User: The target is a DUF3892 domain-containing protein from Flavobacterium: MERYYISQVRKDIHGVVTDVMLHFSNSQTLSIIGIKNTAFVIQLINSGNSVYTMIWGYPTWHSGAEVSVVRSADGRSYLRTNRNQNDRDNLDNLFPLQN

The starting nanobody, numbered sequentially, is: QVQLVESGGGLVQAGGSLRLSCAVSGRTSNLFLTGWFRQAPGKEREFVATIDSFGIMTLYADSVKGRFTISRDTAKNMVFLQMNSLKIEDTALYYCAVSGTIDMNGIPKAENYQYWGQGTQVTVSS

Modelled complex:
Amino acid sequence: MERYYISQVRKDIHGVVTDVMLHFSNSQTLSIIGIKNTAFVIQLINSGNSVYTMIWGYPTWHSGAEVSVVRSADGRSYLRTNRNQNDRDNLDNLFPLQN
Amino acid sequence: QVQLVESGGGLVQAGGSLRLSCAVSGRTSNLFLTGWFRQAPGKEREFVATIDSFGIMTLYADSVKGRFTISRDTAKNMVFLQMNSLKIEDTALYYCAVSGTIDMNGIPKAENYQYWGQGTQVTVSS
């Protein structure tokens, strides 16, 4: 089981996250994997890996909320963090992808 | 292979300003941090400032906070160190360095940086 982090997101016109900046952690250091679509992240979670948001809070990075897979009524899967949170570690509140 | 070239060093009076540049070339896609370190004669290399590849994270040594600003031009693969209110104790050889990883729990250490430039001399006179 491996731990991954999301630092940035891209959303479609409906506000649904479509792509993320994905990172890998070995518990001491953080590296860049790159931009991945939500299907890739869903597969990571379904394979038993942990995915969290992360945020910069001077002078260090902070682990944020756990990301989970949710299935909509029409059968599509999407990513979610804790609902009803105003925190900047919520998936919907991360910085946008720069490209 | 990654190559780094520093420029912008020189002689300046105390209270003055200098702007250092670091040009980063080669295989840069997985680089996460670009930082500045400095080494005065007879002292160990010390951390000055670092910035991540996204421009979100910046971190400064306590001795330079409020006086130095790190920034980047991503399109040109350039990182800058604006040094204001220079003091005699800022005299050192300034190195640019890059890492593909971030230490999640601490102040960046020189041992965590994989590639280094040759350094640019900054001399602050009274």

Where do they meet?

Reply: Mostly on target strands carrying Tyr5, Gln8, Met21, His23, Leu30, Ile32, Trp56 and Trp61, plus loop residues including Gln28, Tyr58, Pro59 and Phe95. All structures and outcomes here are model predictions, untested by experiment. Mutations are always in the binder, and each mutant is compared with the reference, the best design so far.

User: In CDR3, Asp103 grazes target Gln28, while Met104 contacts Tyr5, Gln28, Thr29, Leu30 and Thr60. Is Asp103→Arg + Met104→Leu predicted to be enhancing, neutral or detrimental?

Reply: Strongly enhancing; this becomes the reference. Leu104 trades Thr29 and Thr60 for Trp61 and His62, and binder Asn105 gains hydrogen bonds to both. Arg103 makes only light contact. Branched leucine may fit this aromatic patch better, though neither mutation is isolated.

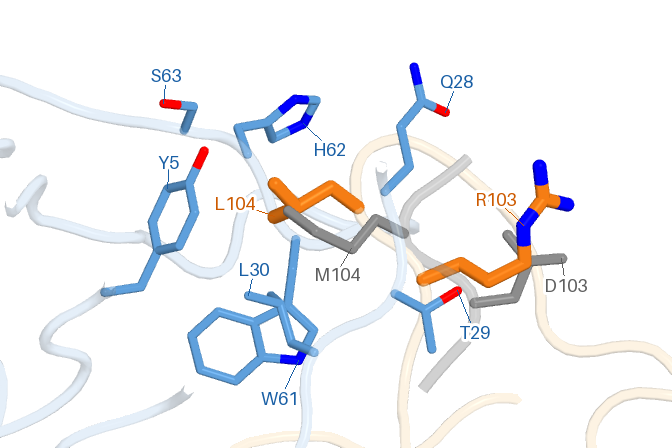
Met104→Leu + Asp103→Arg near target Tyr5, Gln28 and Trp61, with old side chains gray, new ones orange and target residues blue. In every panel, a dashed line is a polar contact in that particular model; the discussion ignores those that don't recur across predictions.

User: Arg103 brushes target Gln28, Thr29 and Trp61; Asn105 hydrogen-bonds to Trp61 and His62. How does Arg103→Thr + Asn105→Arg affect the bound state?

Reply: The modelled complex is greatly destabilised, with no reliable pose. Arginine may be too long to replace asparagine's close-range bonding.

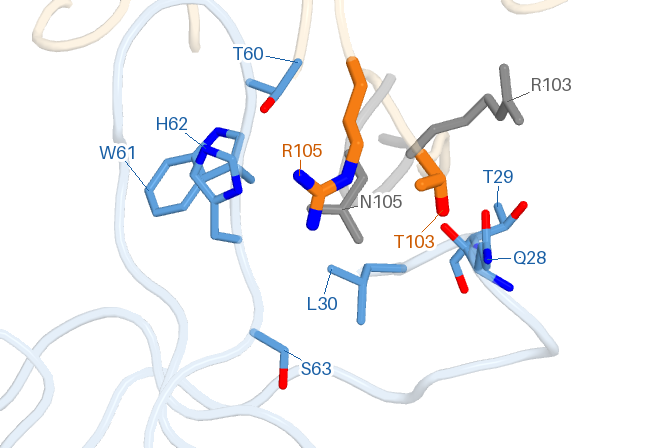
Asn105→Arg + Arg103→Thr on the earlier pose, near target Gln28, Trp61 and His62.

User: CDR1's Asn30 grazes target Ile32; CDR3's Thr101 rests against Thr29, Leu30 and Ser31. Explain what Asn30→Asp + Thr101→Gly does.

Reply: It severely impairs predicted binding. Asp30 still grazes Ile32, but Gly101 only skims Leu30, and Leu104 loses its backbone bond to Gln28. Glycine probably loosens CDR3.

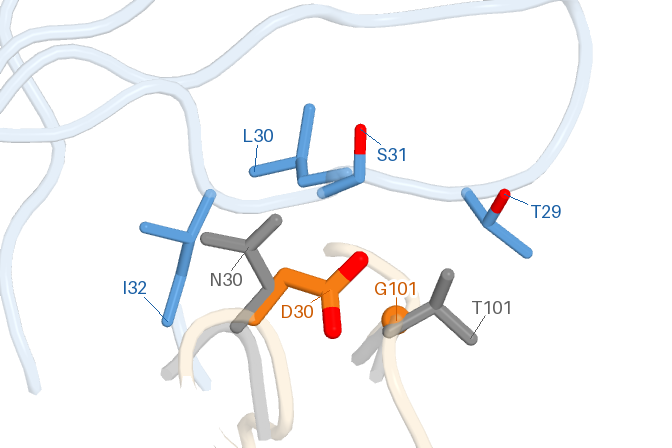
Thr101→Gly + Asn30→Asp beside target Thr29, Leu30, Ser31 and Ile32.

User: In CDR2, Ser53 skims target Ile32; Ile56 nestles against Gln8, Trp56, Trp61 and Phe95. Does Ser53→Phe + Ile56→Met raise binding?

Reply: It doesn't; predicted binding drops sharply and placement becomes uncertain. Phenylalanine may crowd the loop, or flexible methionine may fill the aromatic cluster poorly.

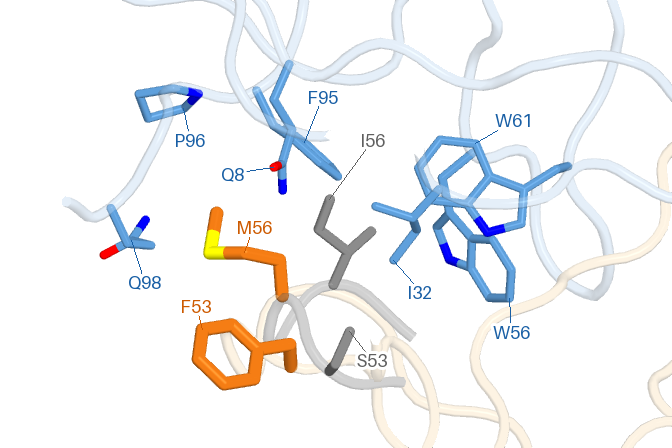
Ile56→Met + Ser53→Phe near target Ile32, Trp56, Trp61 and Phe95.

User: CDR2's Asp52 lightly touches target Trp61, in Ile56's cluster. Does Asp52→Thr + Ile56→Asn bind less well than the reference?

Reply: Yes, less well in the model. Thr52 leans on Trp61, but Asn56 holds no lasting contact, and binder Phe54 leaves Met21, His23 and Ile32. A polar amide probably suits these rings poorly.

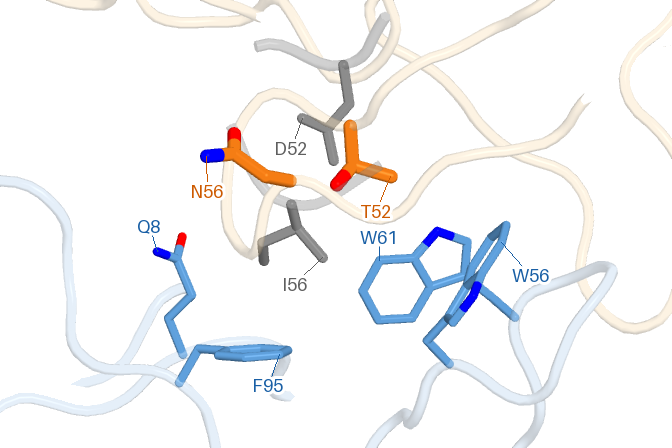
Ile56→Asn + Asp52→Thr near target Trp56, Trp61 and Phe95.

User: Neither CDR2's Gly55 nor CDR3's Pro108 steadily touches the target. How would you classify Gly55→Asn + Pro108→Met?

Reply: Strongly detrimental to predicted affinity. Asn55 brushes target Gln98 and Met108 stays clear, while binder Ile56, Leu59 and Lys65 lose contacts with Trp56, Pro59 and Tyr58. Proline's rigidity may have supported CDR3.

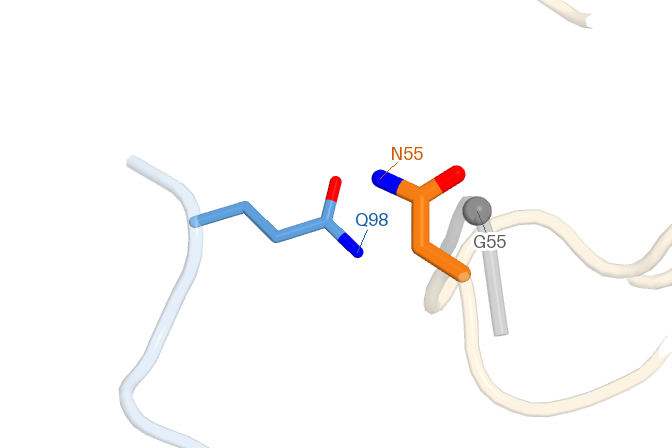
Gly55→Asn beside target Gln98.

User: CDR2's Thr58 grazes target Trp56 and Tyr58; Asn105 bonds to Trp61 and His62. How does Thr58→Ile + Asn105→Asp affect the bound state?

Reply: It is predicted to be stabilised, and this becomes the reference. Both positions keep their contacts, binder Phe32 regains packing on Leu30 and Ser31, and Asp52 hydrogen-bonds to Trp61. Aspartate keeps asparagine's size and may suit histidine better, but Ile58 could also contribute.

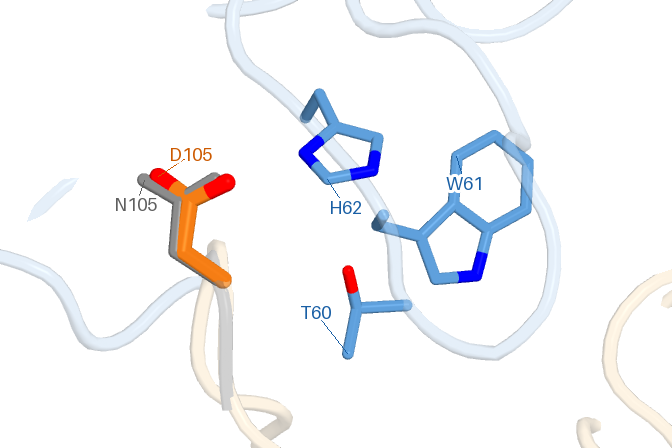
Asn105→Asp beside target Thr60, Trp61 and His62.

User: Gly55 lacks steady contact; CDR3's Ile107 lies against target Pro59. What does Gly55→Asn + Ile107→Gly do?

Reply: It leaves predicted binding about unchanged, so the reference stays. Asn55 finds no partner and Gly107 merely brushes Thr60. The Pro59 contact seems dispensable, unless Asn55 compensates.

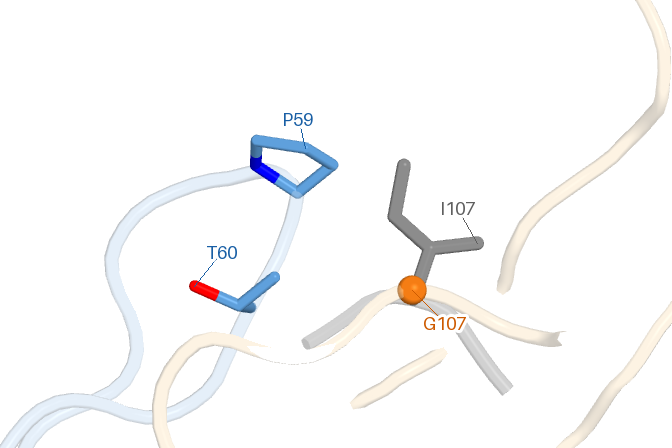
Ile107→Gly near target Pro59 and Thr60.

User: Thr101 meets target Thr29, Leu30 and Ser31, and Ile107 meets Pro59. Does Thr101→Val + Ile107→Lys raise binding?

Reply: It doesn't; the prediction is far weaker, without a dependable pose. Valine matches threonine's shape, so the missing hydroxyl may matter, or lysine's charge may be unwelcome.

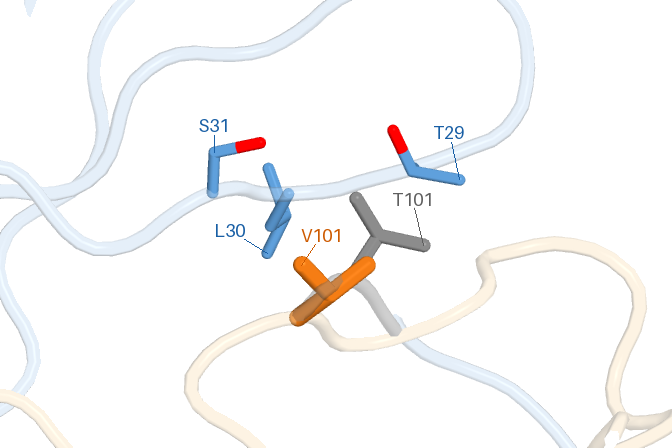
Thr101→Val beside target Thr29, Leu30 and Ser31.

User: Asp105 bonds to target Trp61 and His62; Gly106 skims Thr60. Does Asp105→Lys + Gly106→Asn bind less well?

Reply: Yes, far less well in the model, which cannot place it reliably. Lysine reverses the charge beside His62, and the turn may need glycine's flexibility.

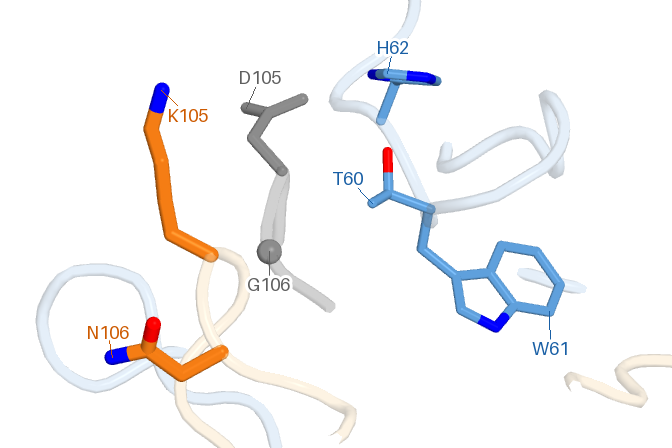
Asp105→Lys + Gly106→Asn on the earlier pose, near target Thr60, Trp61 and His62.

User: CDR1's Phe32 covers target His23, Leu30, Ser31 and Ile32; Asp105 bonds to Trp61 and His62. Classify Phe32→Gly + Asp105→Leu.

Reply: Strongly detrimental, as computed, with no settled arrangement. Losing both a broad ring and a hydrogen-bonding side chain probably weakens separate anchors.

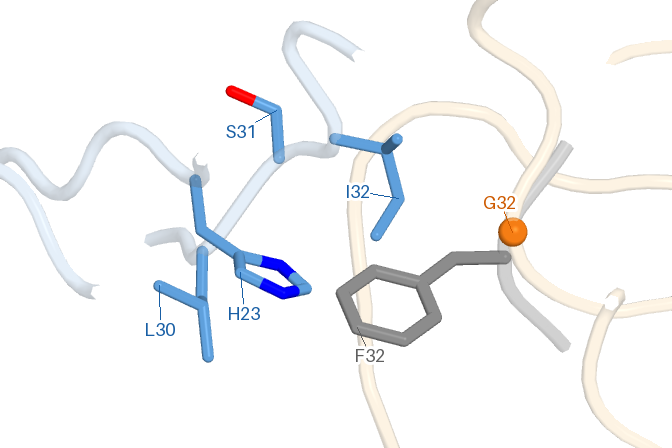
Phe32→Gly near target His23, Leu30, Ser31 and Ile32.

User: Ile102 and Leu104 make backbone bonds to target Leu30 and Gln28 respectively, and both press on Trp61. How does Ile102→Thr + Leu104→Gly affect the bound state?

Reply: The predicted complex is heavily destabilised and its geometry uncertain. Those backbone bonds probably rely on hydrophobic side chains holding CDR3 in place.

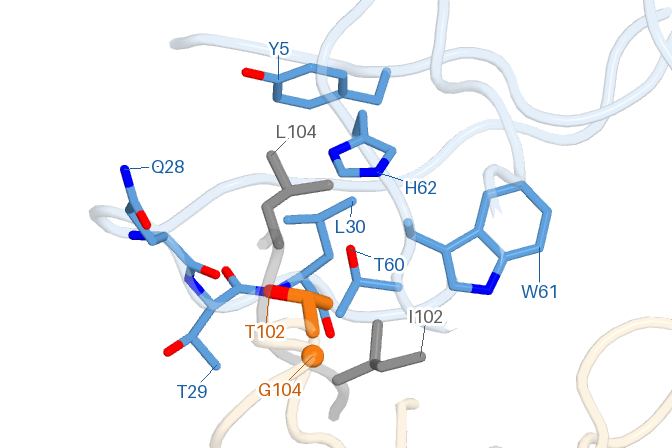
Leu104→Gly + Ile102→Thr on the earlier pose, near target Tyr5, Leu30 and Trp61.

User: Ser53 grazes target Ile32; Leu104 sits among Tyr5, Leu30, Trp61 and His62. Explain what Ser53→Arg + Leu104→Thr does.

Reply: It greatly impairs predicted binding, leaving no trustworthy pose. Threonine may underfill that patch, and arginine, like phenylalanine, may be too bulky at 53.

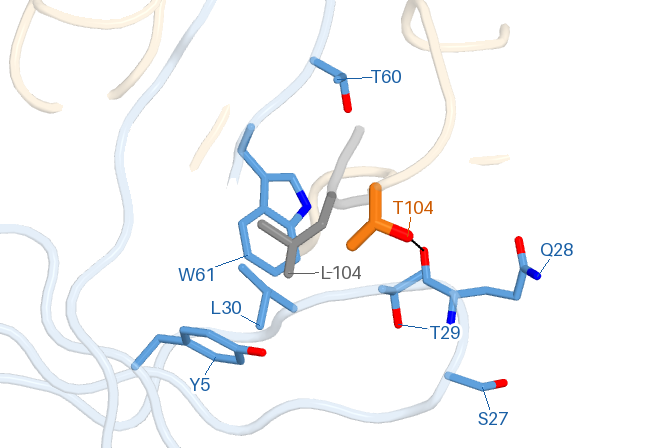
Leu104→Thr near target Tyr5, Leu30 and Trp61.

User: CDR1's Leu31 brushes target Ile32; Ile58 brushes Trp56 and Tyr58. Does Leu31→Arg + Ile58→Gly raise binding?

Reply: It doesn't; modelled binding falls steeply and the pose is unresolved. Such light contacts don't explain this; these residues may support the binder's own loops.

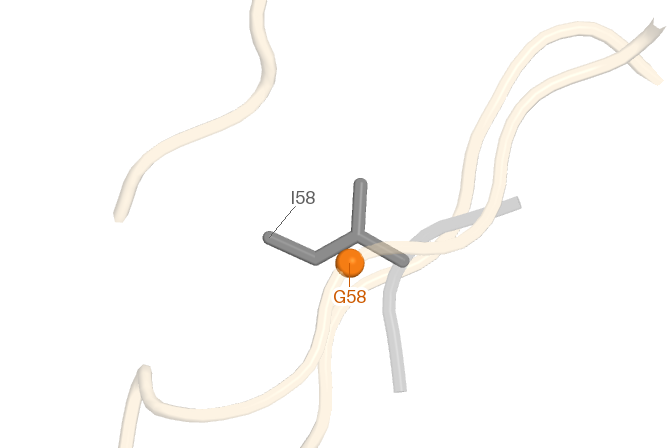
Ile58→Gly, with no target residue close enough to draw.

User: CDR2's Phe54 spans target Gln8, Met21, His23 and Ile32; Leu104 sits between Tyr5 and Trp61. Does Phe54→Leu + Leu104→Gly bind less well?

Reply: Yes, it is predicted to be much weaker, with no clear docking position. Both changes remove hydrophobic surface, though Gly104 alone might account for it.

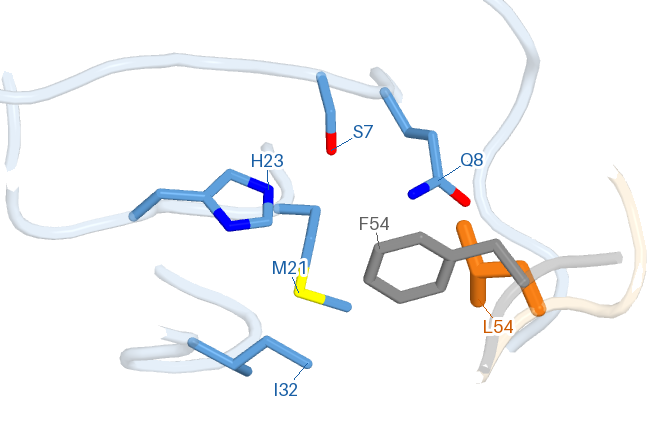
Phe54→Leu on the earlier pose, near target Gln8, Met21, His23 and Ile32.

User: Leu104 bonds to target Gln28's backbone; Gly106 grazes Thr60. Classify Leu104→Pro + Gly106→Gln.

Reply: Strongly detrimental in the prediction, which yields no convincing complex. Proline lacks a backbone NH and leucine's reach, while glutamine may strain the turn.

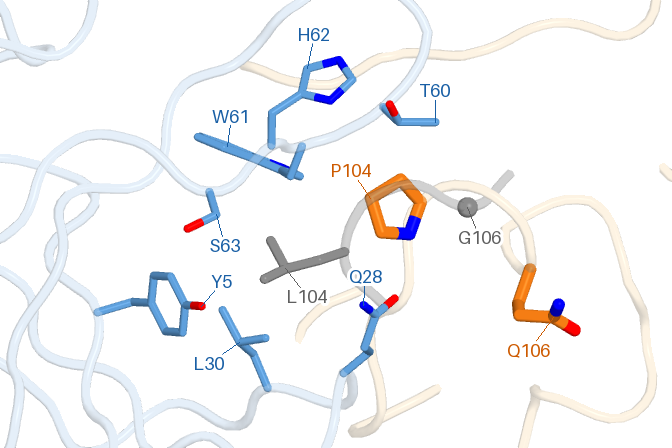
Leu104→Pro + Gly106→Gln on the earlier pose, near target Gln28, Thr60 and Trp61.

User: Neither CDR1's Thr34 nor Gly55 keeps contact with the target. How does Thr34→Ser + Gly55→Asn affect the bound state?

Reply: The modelled complex is stabilised, and this becomes the reference. Neither new side chain makes steady contact, yet Leu104 additionally reaches target Met54 and Ser63. The effect is presumably indirect, and neither mutation can be credited alone.

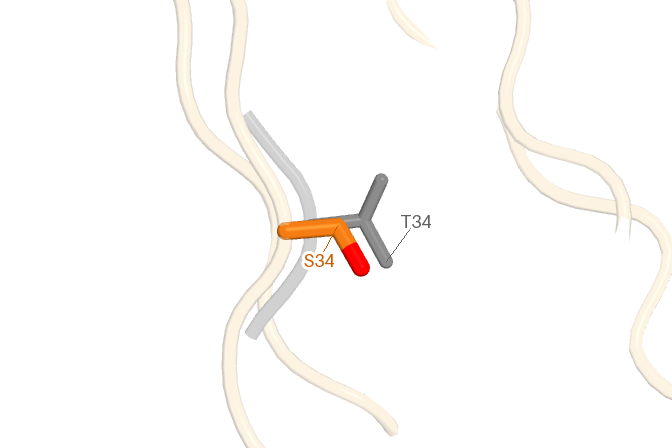
Thr34→Ser, with no target residue close enough to draw.

User: Which design is best overall?

Reply: That last mutant, carrying Thr34→Ser + Gly55→Asn + Thr58→Ile + Asp103→Arg + Met104→Leu + Asn105→Asp. It has a confidently modelled interface and is predicted to bind far better than the start: QVQLVESGGGLVQAGGSLRLSCAVSGRTSNLFLSGWFRQAPGKEREFVATIDSFNIMILYADSVKGRFTISRDTAKNMVFLQMNSLKIEDTALYYCAVSGTIRLDGIPKAENYQYWGQGTQVTVSS

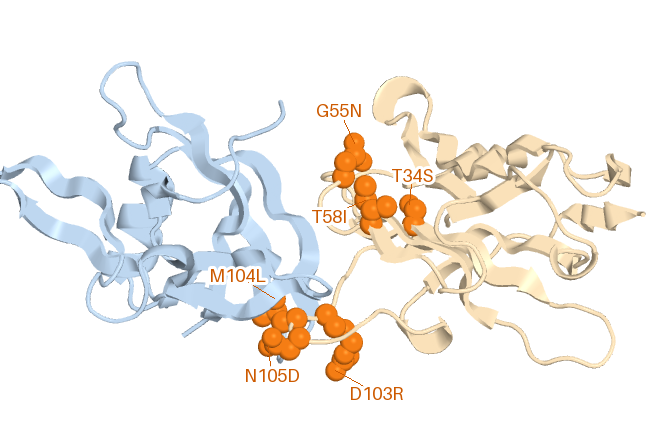
The final complex, target pale blue and binder pale orange, with changed side chains as orange spheres.

User: What does this target want from a binder?

Reply: The predictions favor hydrophobic anchors around target Trp61, supported by backbone hydrogen bonds. In CDR3, that means Ile102 and Leu104 bonding to target Leu30 and Gln28, Thr101 against Leu30 and Ser31, and a short polar residue at 105, aspartate in the best design, facing His62. Elsewhere, they favor aromatic Phe32 and Phe54 over target His23 and Ile32, and greasy Ile56 and Met57 against Trp56 and Trp61.

Avoid shrinking those anchors, bulk at 53, positive charge or leucine at 105, and replacing Gly106 or Pro108. Because mutations came in pairs, each warning about a single position remains an inference.